Tuning a minibinder against a phage head-tail joining protein

An exposed beta strand poses a particular chemical problem: its backbone offers hydrogen bonds to almost any partner, so recognition has to come from the surrounding side chains. On this target, a phage head-tail joining protein from Hyphomicrobiales, those form a patchwork of acidic, basic and hydrophobic groups. All structures and binding effects here are model predictions, and experiments might show otherwise.

The target sequence was: MRAGKLRDTVIFRRNTPVPDGRGGAEDKWGDLFETCCELQMSKGRERVAAGTISAPASGVLHVRYCSQAASLSEKDIAVIDSEIYNIRSIIDPDRRKRRLELVVERGVAV

The starting binder, of 73 residues, was: SNIEILSTRFYKDEDGENVLSVELRAKNAEATVKIWYSDESHELLLENIGEVSPEDREEMKRIAYEILEEYLQ

Backbone model:
């Protein structure tokens, strides 16, 4: 992908829960890094055929390869234009460490 | 601003793309801003160690873009 195709900006965040003093934990979200990206969301029509209410919208998020991006996991989230996306997988599609494709979903509690 | 520029480097990466790399320090954090650039576009990466406030994050990006713009004049 040539420079200039990554026109959006994403901030990746990670939760490092802290003890709450009662045997549980409280969420503590922190920023990992920020980078340019391109988000391509699908239309999401494939799950409504049987009267199913709706599935979460899914898509592919493209970023430049970097060691921090390669270390992301499904526990991390992506924030683009104040919208939260869950990360489902991370793929180096040509295995050349140039671009990463992240499968993401919007509005899912998992 | 209270952001210190630690280093500035212009180079070509392994794919031959032009890169500006700026290392910066804020109160309790250090960051590296990298910008891949061409005649008509740029793509930014900001990595930080330690806490960087939203205000400092924006200032660090602004500083890096200013350095790039002056270089390209």
């Amino acid at each position: 992908m040539r420079a200039g195709k990554l026109r959006d900006t994403v901030i990746f965040r990670r939760n490092t829960p802290v003890p709450d003093g009662r045997g549980g934990a409280e969420d503590k979200w922190g920023d990992l890094f920020e980078t340019c990206c391109e988000l391509q969301m699908s239309k999401g029509r494939e799950r409504v055929a049987a009267g199913t209410i709706s599935a979460p919208a899914s898509g592919v998020l493209h970023v430049r390869y970097c060691s921090q991006a390669a270390s992301l996991s499904e526990k991390d989230i992506a924030v683009i234009d104040s919208e939260i996306y869950n990360i489902r997988s991370i793929i180096d599609p040509d295995r050349r460490k140039r671009r990463l494709e992240l499968v993401v979903e919007r509005g899912v509690a998992v | 601003s209270n952001i210190e520029i630690l280093s500035t480097r212009f180079y070509k990466d392994e794919d031959g793309e032009n890169v500006l790399s700026v290392e910066l320090r804020a109160k309790n954090a250090e960051a590296t801003v990298k910008i891949w650039y061409s005649d008509e576009s740029h793509e930014l990466l900001l990595e930080n160690i330690g806490e960087v406030s939203p205000e400092d994050r924006e200032e660090m990006k602004r500083i890096a873009y200013e350095i790039l713009e002056e270089y390209l004049q």

The binder laid its fourth strand along target residues Glu34 to Cys36, with its helix facing the acidic side of the site. Each trial mutated the parent, meaning the best binder so far, and was compared with it.

The first trial, E17M, replaced a binder glutamate that formed a salt bridge with target Arg64. The variant was predicted to bind the target worse. It could not be placed reliably on the site. Methionine has a similar reach but no charge, so the lost pairing was the likely cause.

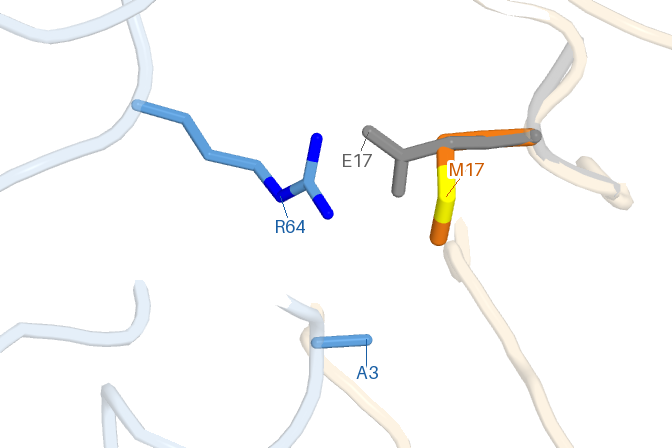
E17M overlaid on the parent's pose near target Ala3 and Arg64, with the old side chain gray, the new one orange and target residues blue. These views use one predicted model apiece and draw its polar contacts as dashes; only those that persist from model to model count as bonds in the text.

D15H/L46A/R57I changed binder Asp15, which paired with target Arg98; Leu46, whose backbone bonded to target Glu34; and Arg57, which bridged to target Asp31 and Glu34. The modelled grip was loosened greatly, and no dependable arrangement emerged. Removing charge partners on both sides of the site may have been responsible, though the mutations could not be judged separately.

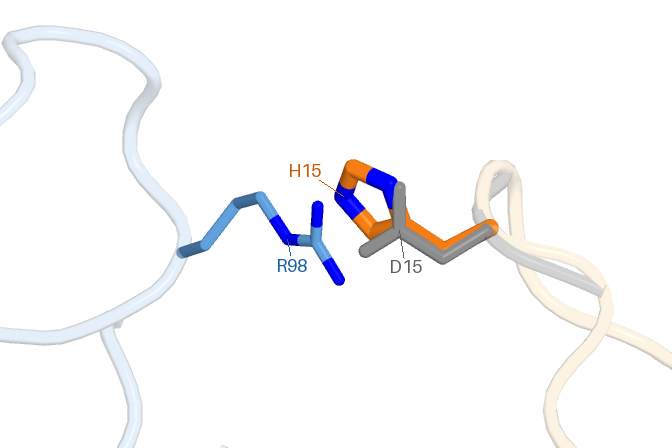
D15H overlaid on the parent's pose, beside target Arg98.

In D15N/E47D/K61S, the binder's Asp15 had paired with target Arg98, Glu47 had rested against target Gln68, and Lys61 had formed a salt bridge with target Glu34. With these mutations, engagement was expected to be severely impaired. The binding mode became uncertain, plausibly because neutral asparagine and serine cannot sustain salt bridges.

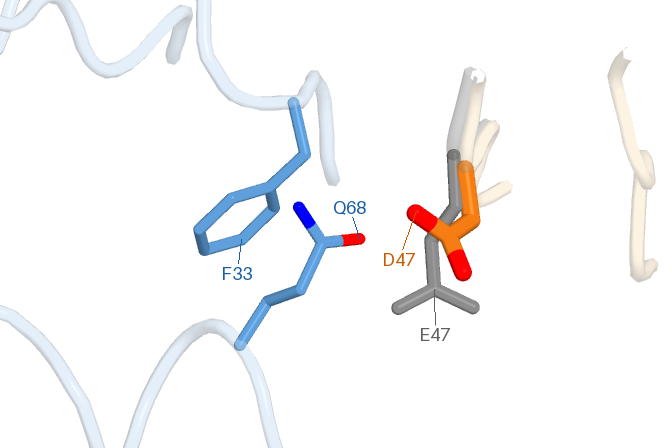
E47D overlaid on the parent's pose, near target Phe33 and Gln68.

K61R exchanged only the binder lysine that lay against target Glu34 and paired with it. The variant bound worse in the prediction, and its placement was unreliable. The charge was conserved, so the broader guanidinium group may have fitted poorly, but no contacts were available to confirm this.

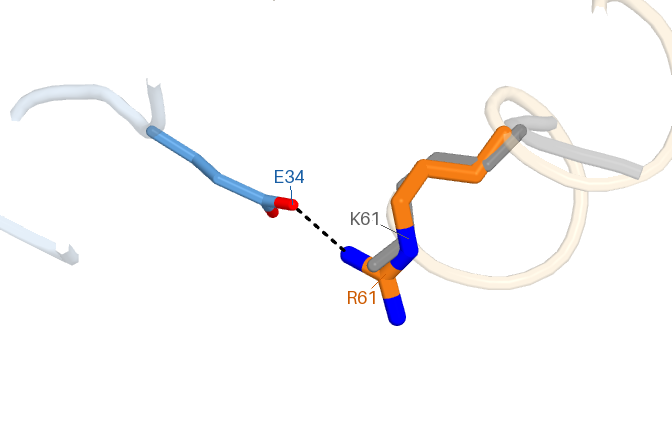
K61R beside target Glu34.

R57K made the opposite exchange, at the binder arginine spanning target Asp31 and Glu34. The computed grip stayed about as it was, and the parent was retained. Lys57 paired only with Asp31, while binder Lys61 lost its close packing with Glu34. A positive charge near Asp31 apparently sufficed here.

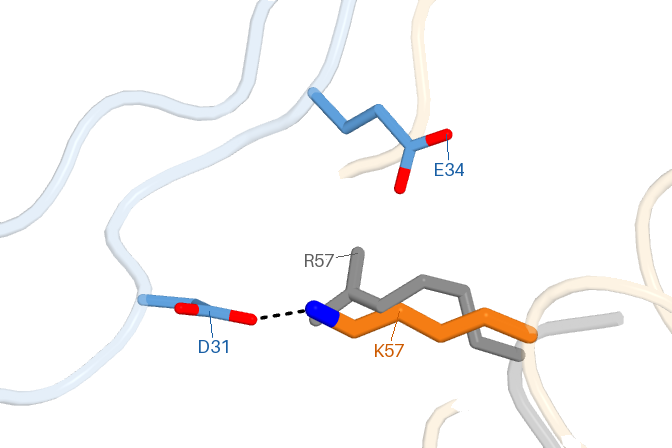
R57K with target Asp31 and Glu34.

Next came L45Y/N48M/K61I. Binder Leu45 had nestled against target Phe33 and Cys66, Asn48 had grazed target Leu32, and Lys61 had paired with target Glu34. Engagement was predicted to suffer badly, and the model found no convincing complex. Crowding by tyrosine and loss of the lysine's charge were both possible causes.

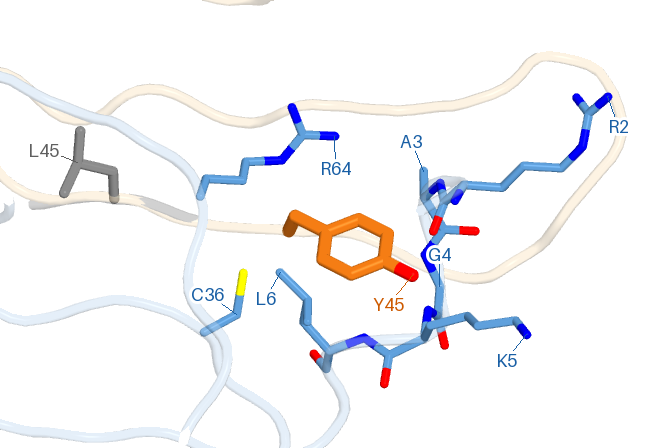
L45Y overlaid on the parent's pose, with target Arg2 to Leu6, Cys36 and Arg64.

S41K/L45A/R57E altered binder Ser41, in light contact with target Ala3 and Gly4, along with the hydrophobic Leu45 and the salt-bridging Arg57. This variant was predicted to bind far worse and had no trustworthy position. Glutamate would face the target's acidic Asp31 and Glu34, and alanine would cover less of its Phe33, so either could have contributed.

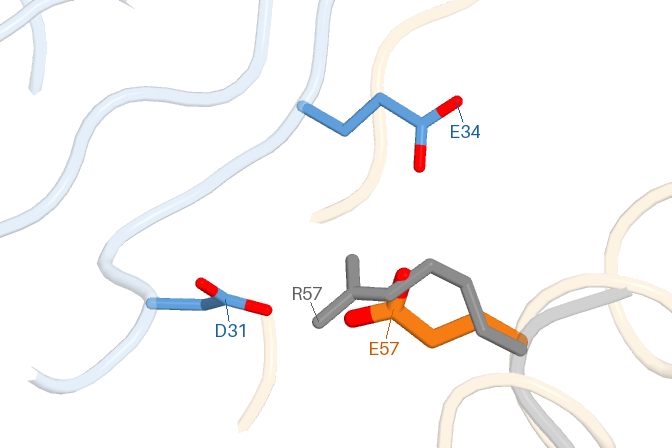
R57E overlaid on the parent's pose, with target Asp31 and Glu34.

W36E replaced the binder tryptophan that lay against target Arg64. The predicted grip was loosened sharply, leaving the docking unresolved. Although glutamate could in principle pair with arginine, this position seemed to need a broad, uncharged surface, perhaps also to support the binder's own sheet.

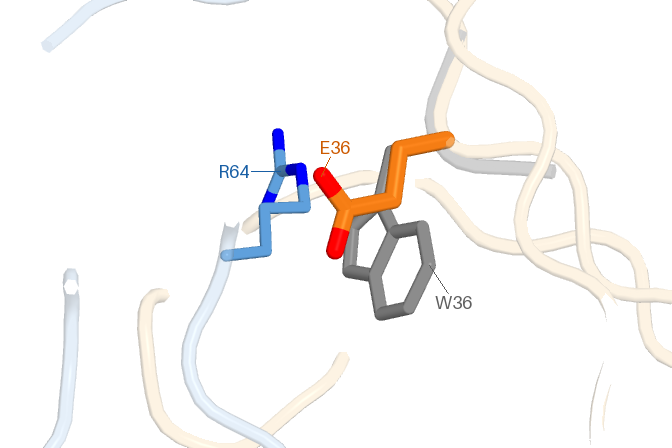
W36E overlaid on the parent's pose, beside target Arg64.

E51Q neutralized a binder loop residue that had no lasting contact with the target. Engagement was predicted to be greatly enhanced, and the variant became the parent. Gln51 made no steady contact either, but its neighbors did: Asn48 formed backbone hydrogen bonds to target Leu32 and Gln68, and Ile49 settled against target Asp31. Binder Glu47 lost its packing with Gln68, and Arg57 its bridge to target Glu34. Removing a negative charge may have let the loop approach this acidic region.

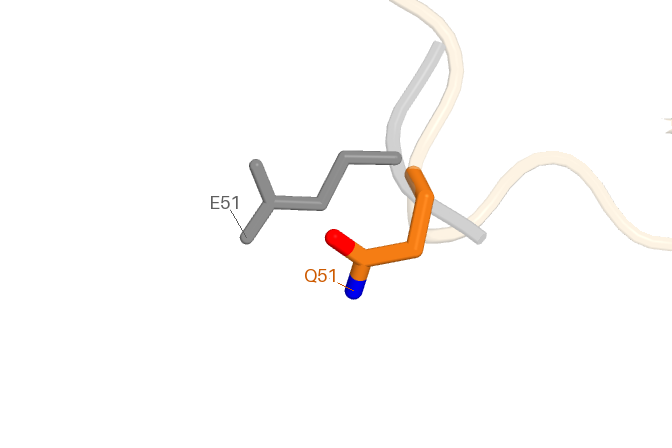
E51Q, with no target residue close enough to be drawn.

W36F returned to the tryptophan beside target Arg64. The variant was predicted to bind about equally and was not kept. Phenylalanine lay against the same arginine. Together with the glutamate result, this suggested that an aromatic face mattered more than the indole itself.

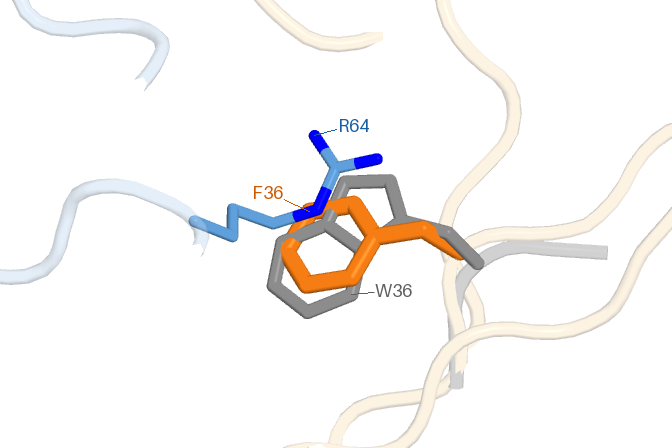
W36F beside target Arg64.

I49N changed the binder isoleucine that covered target Asp31, Leu32 and Phe33 and shared a backbone hydrogen bond with Leu32. The modelled grip was much loosened. Asn49 held no steady contact, and binder Asn48 and Gly50 lost their backbone bonds to the target, despite some gains elsewhere. A small polar side chain probably could not anchor the loop.

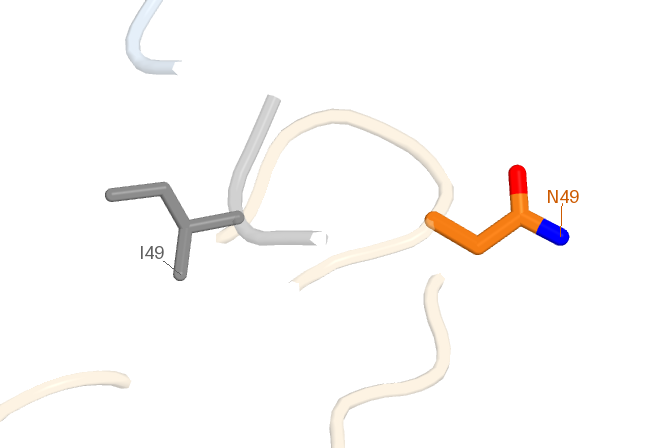
I49N with the old binder overlaid on the new pose, and no target residue close enough to be drawn.

In E40D/S41G/E47I, binder Glu40 had lacked a steady partner, Ser41 had brushed target Gly4, and Glu47 had skimmed the surface around target Phe33 and Gln68. Engagement was expected to be preserved, and the parent stayed. Asp40 formed a salt bridge with target Arg2, binder Ser38 bonded to the backbone of target Ala3, and Ile47 leaned on Gln68. However, binder Asn48 lost its backbone bonds, so gains and losses may have cancelled.

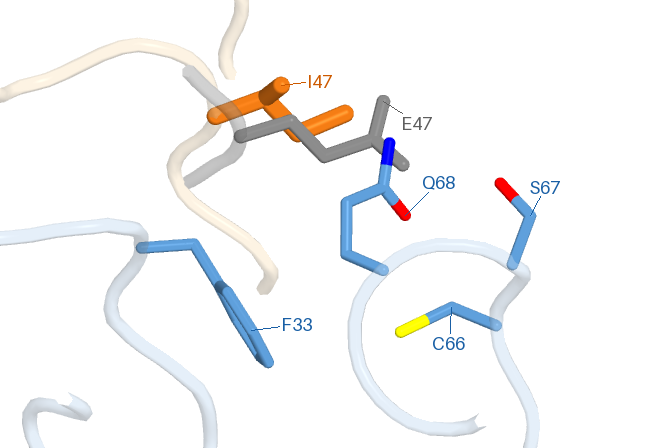
E47I with target Phe33, Cys66, Ser67 and Gln68.

N48P replaced the binder asparagine whose backbone bonded to target Leu32 and Gln68. The variant was computed to bind far worse. Proline touched target Leu32 and Phe33, but the binder shifted and its Ile49 lost hold of target Asp31 and Leu32. Since the previous trial had tolerated losing the Asn48 bonds, the likelier problem was that proline's rigid ring displaced the loop.

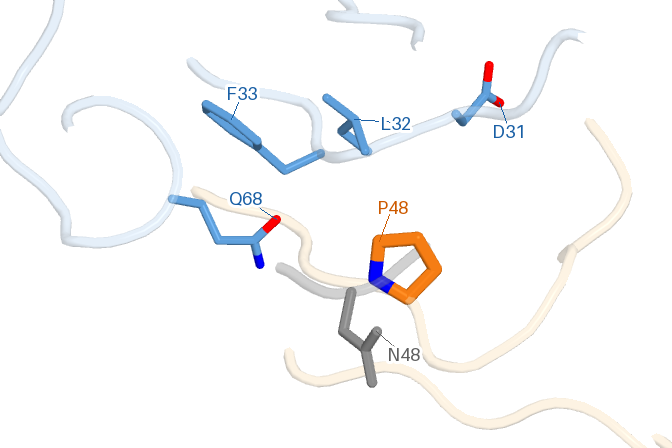
N48P with target Asp31, Leu32, Phe33 and Gln68.

D39E/H42G/S53T altered binder residues that had no persistent target contacts. The predicted grip was loosened drastically, and no credible complex was found. The contacts did not explain this, although glycine at position 42 might have destabilized the strand that met the target.

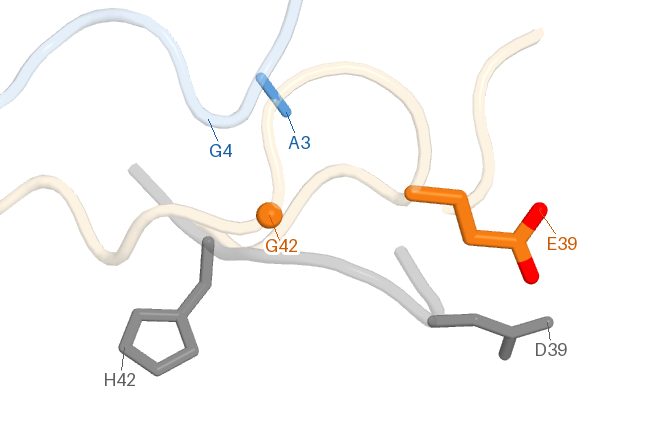
D39E and H42G overlaid on the parent's pose, near target Ala3 and Gly4.

E40D/S41G/L44F combined the earlier changes at positions 40 and 41 with a mutation of binder Leu44, which had hydrogen-bonded to target Thr35 and Cys36 through its backbone. Engagement was predicted to be enhanced, and all three mutations passed into the new parent. Phe44 kept those bonds and spread over target Thr9 and Glu34 to Cys36. Asp40 again paired with target Arg2, while binder Ser38 and Glu43 gained bonds to the backbone of target Ala3 and Leu6, respectively. The benefit could not be assigned to any one mutation.

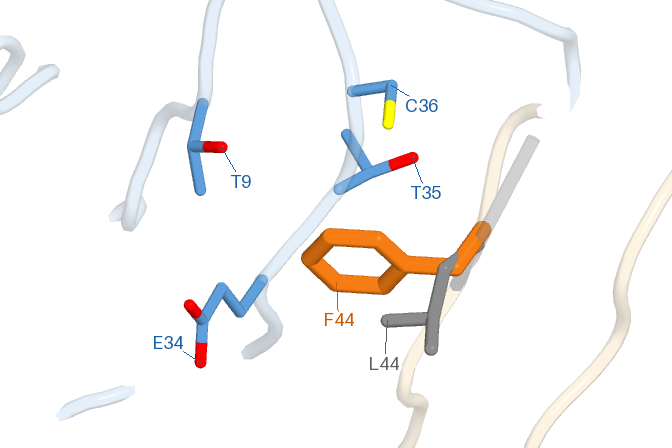
L44F with target Thr9, Glu34, Thr35 and Cys36.

L45M changed the binder leucine seated against target Phe33, Thr35 and Cys66. Predicted binding was about equal, and leucine was retained. Methionine kept Thr35 and Cys66 but traded Phe33 for target Arg64, suggesting that a flexible hydrophobic chain of similar size could fill this space in another way.

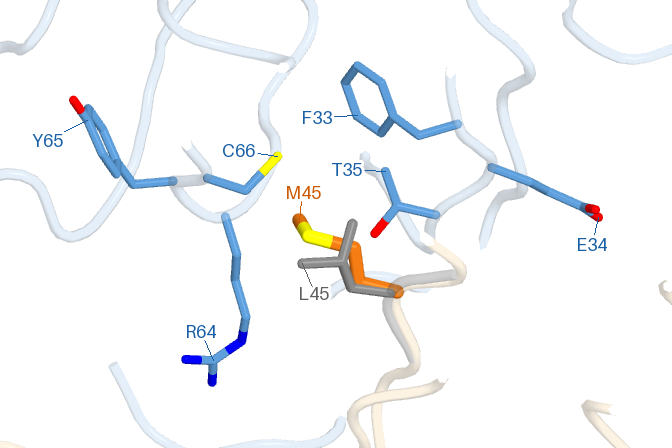
L45M with target Phe33 to Thr35 and Arg64 to Cys66.

F44N removed the binder ring lying over target Thr9 and Glu34 to Cys36. The computed grip was essentially unchanged, and the parent stood. Asparagine lost that packing but kept the backbone bonds to Thr35 and Cys36. Binder Leu46 gained contact with Glu34, while Asn48 lost its bond to target Leu32. Position 44 therefore seemed to act mainly through its backbone, which argued against crediting the earlier gain to the ring alone.

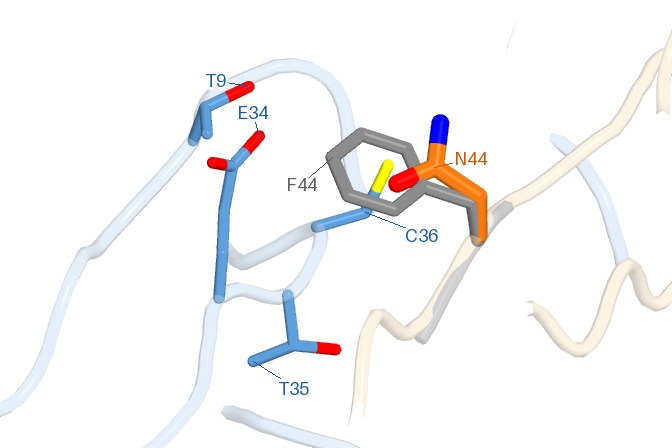
F44N with target Thr9, Glu34, Thr35 and Cys36.

I49M revisited the binder isoleucine covering target Asp31 to Phe33. Engagement was predicted to be preserved, and the mutation was not adopted. Methionine reached target Ile11, Asp31, Phe33 and Glu34, although the loop's backbone bonds to Asp31 and Leu32 disappeared. Unlike asparagine, it probably supplied enough hydrophobic contact to hold the loop in place.

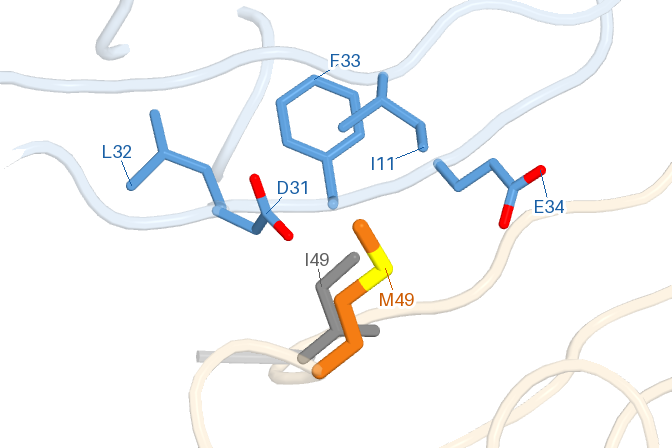
I49M with target Ile11 and Asp31 to Glu34.

The best design overall carried E40D/S41G/L44F/E51Q. It was predicted to bind far better than the starting binder, with a confidently modelled interface.

Its sequence was: SNIEILSTRFYKDEDGENVLSVELRAKNAEATVKIWYSDDGHEFLLENIGQVSPEDREEMKRIAYEILEEYLQ

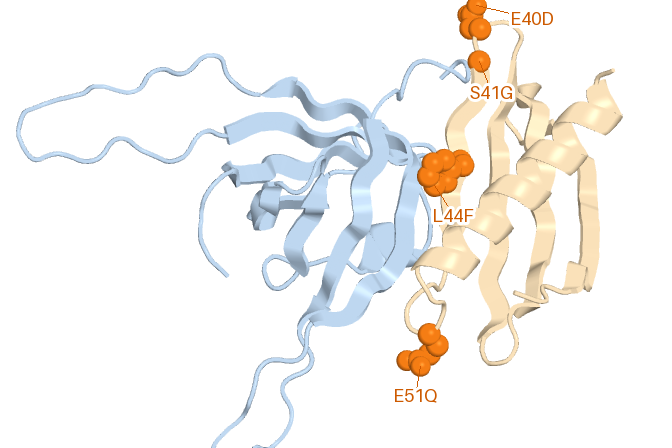
The final complex, with the target pale blue, the binder pale orange and side chains that differ from the start as orange spheres.

The predictions favored a binder that followed the target backbone from Asp31 to Cys36, hydrogen-bonding through positions 44, 46 and 48 to 50. They favored a hydrophobic side chain at 49, leucine or methionine at 45, and an aromatic ring at 36 against target Arg64. Position 44 was more permissive, and neutral glutamine was strongly preferred to glutamate at 51, even without direct contact.

Around this core, the favored designs matched the target's charges. Binder Glu17 and Glu43 met target Arg64, Asp15 met Arg98, and Asp39 and Asp40 met Arg2, though only Glu17 was tested alone. On the helix, arginine or lysine at 57 suited target Asp31, and lysine at 61 suited Glu34. The changes to avoid, according to the predictions, were loss of the acid at 17, glutamate at 36, proline at 48, asparagine at 49 and even the conservative arginine at 61.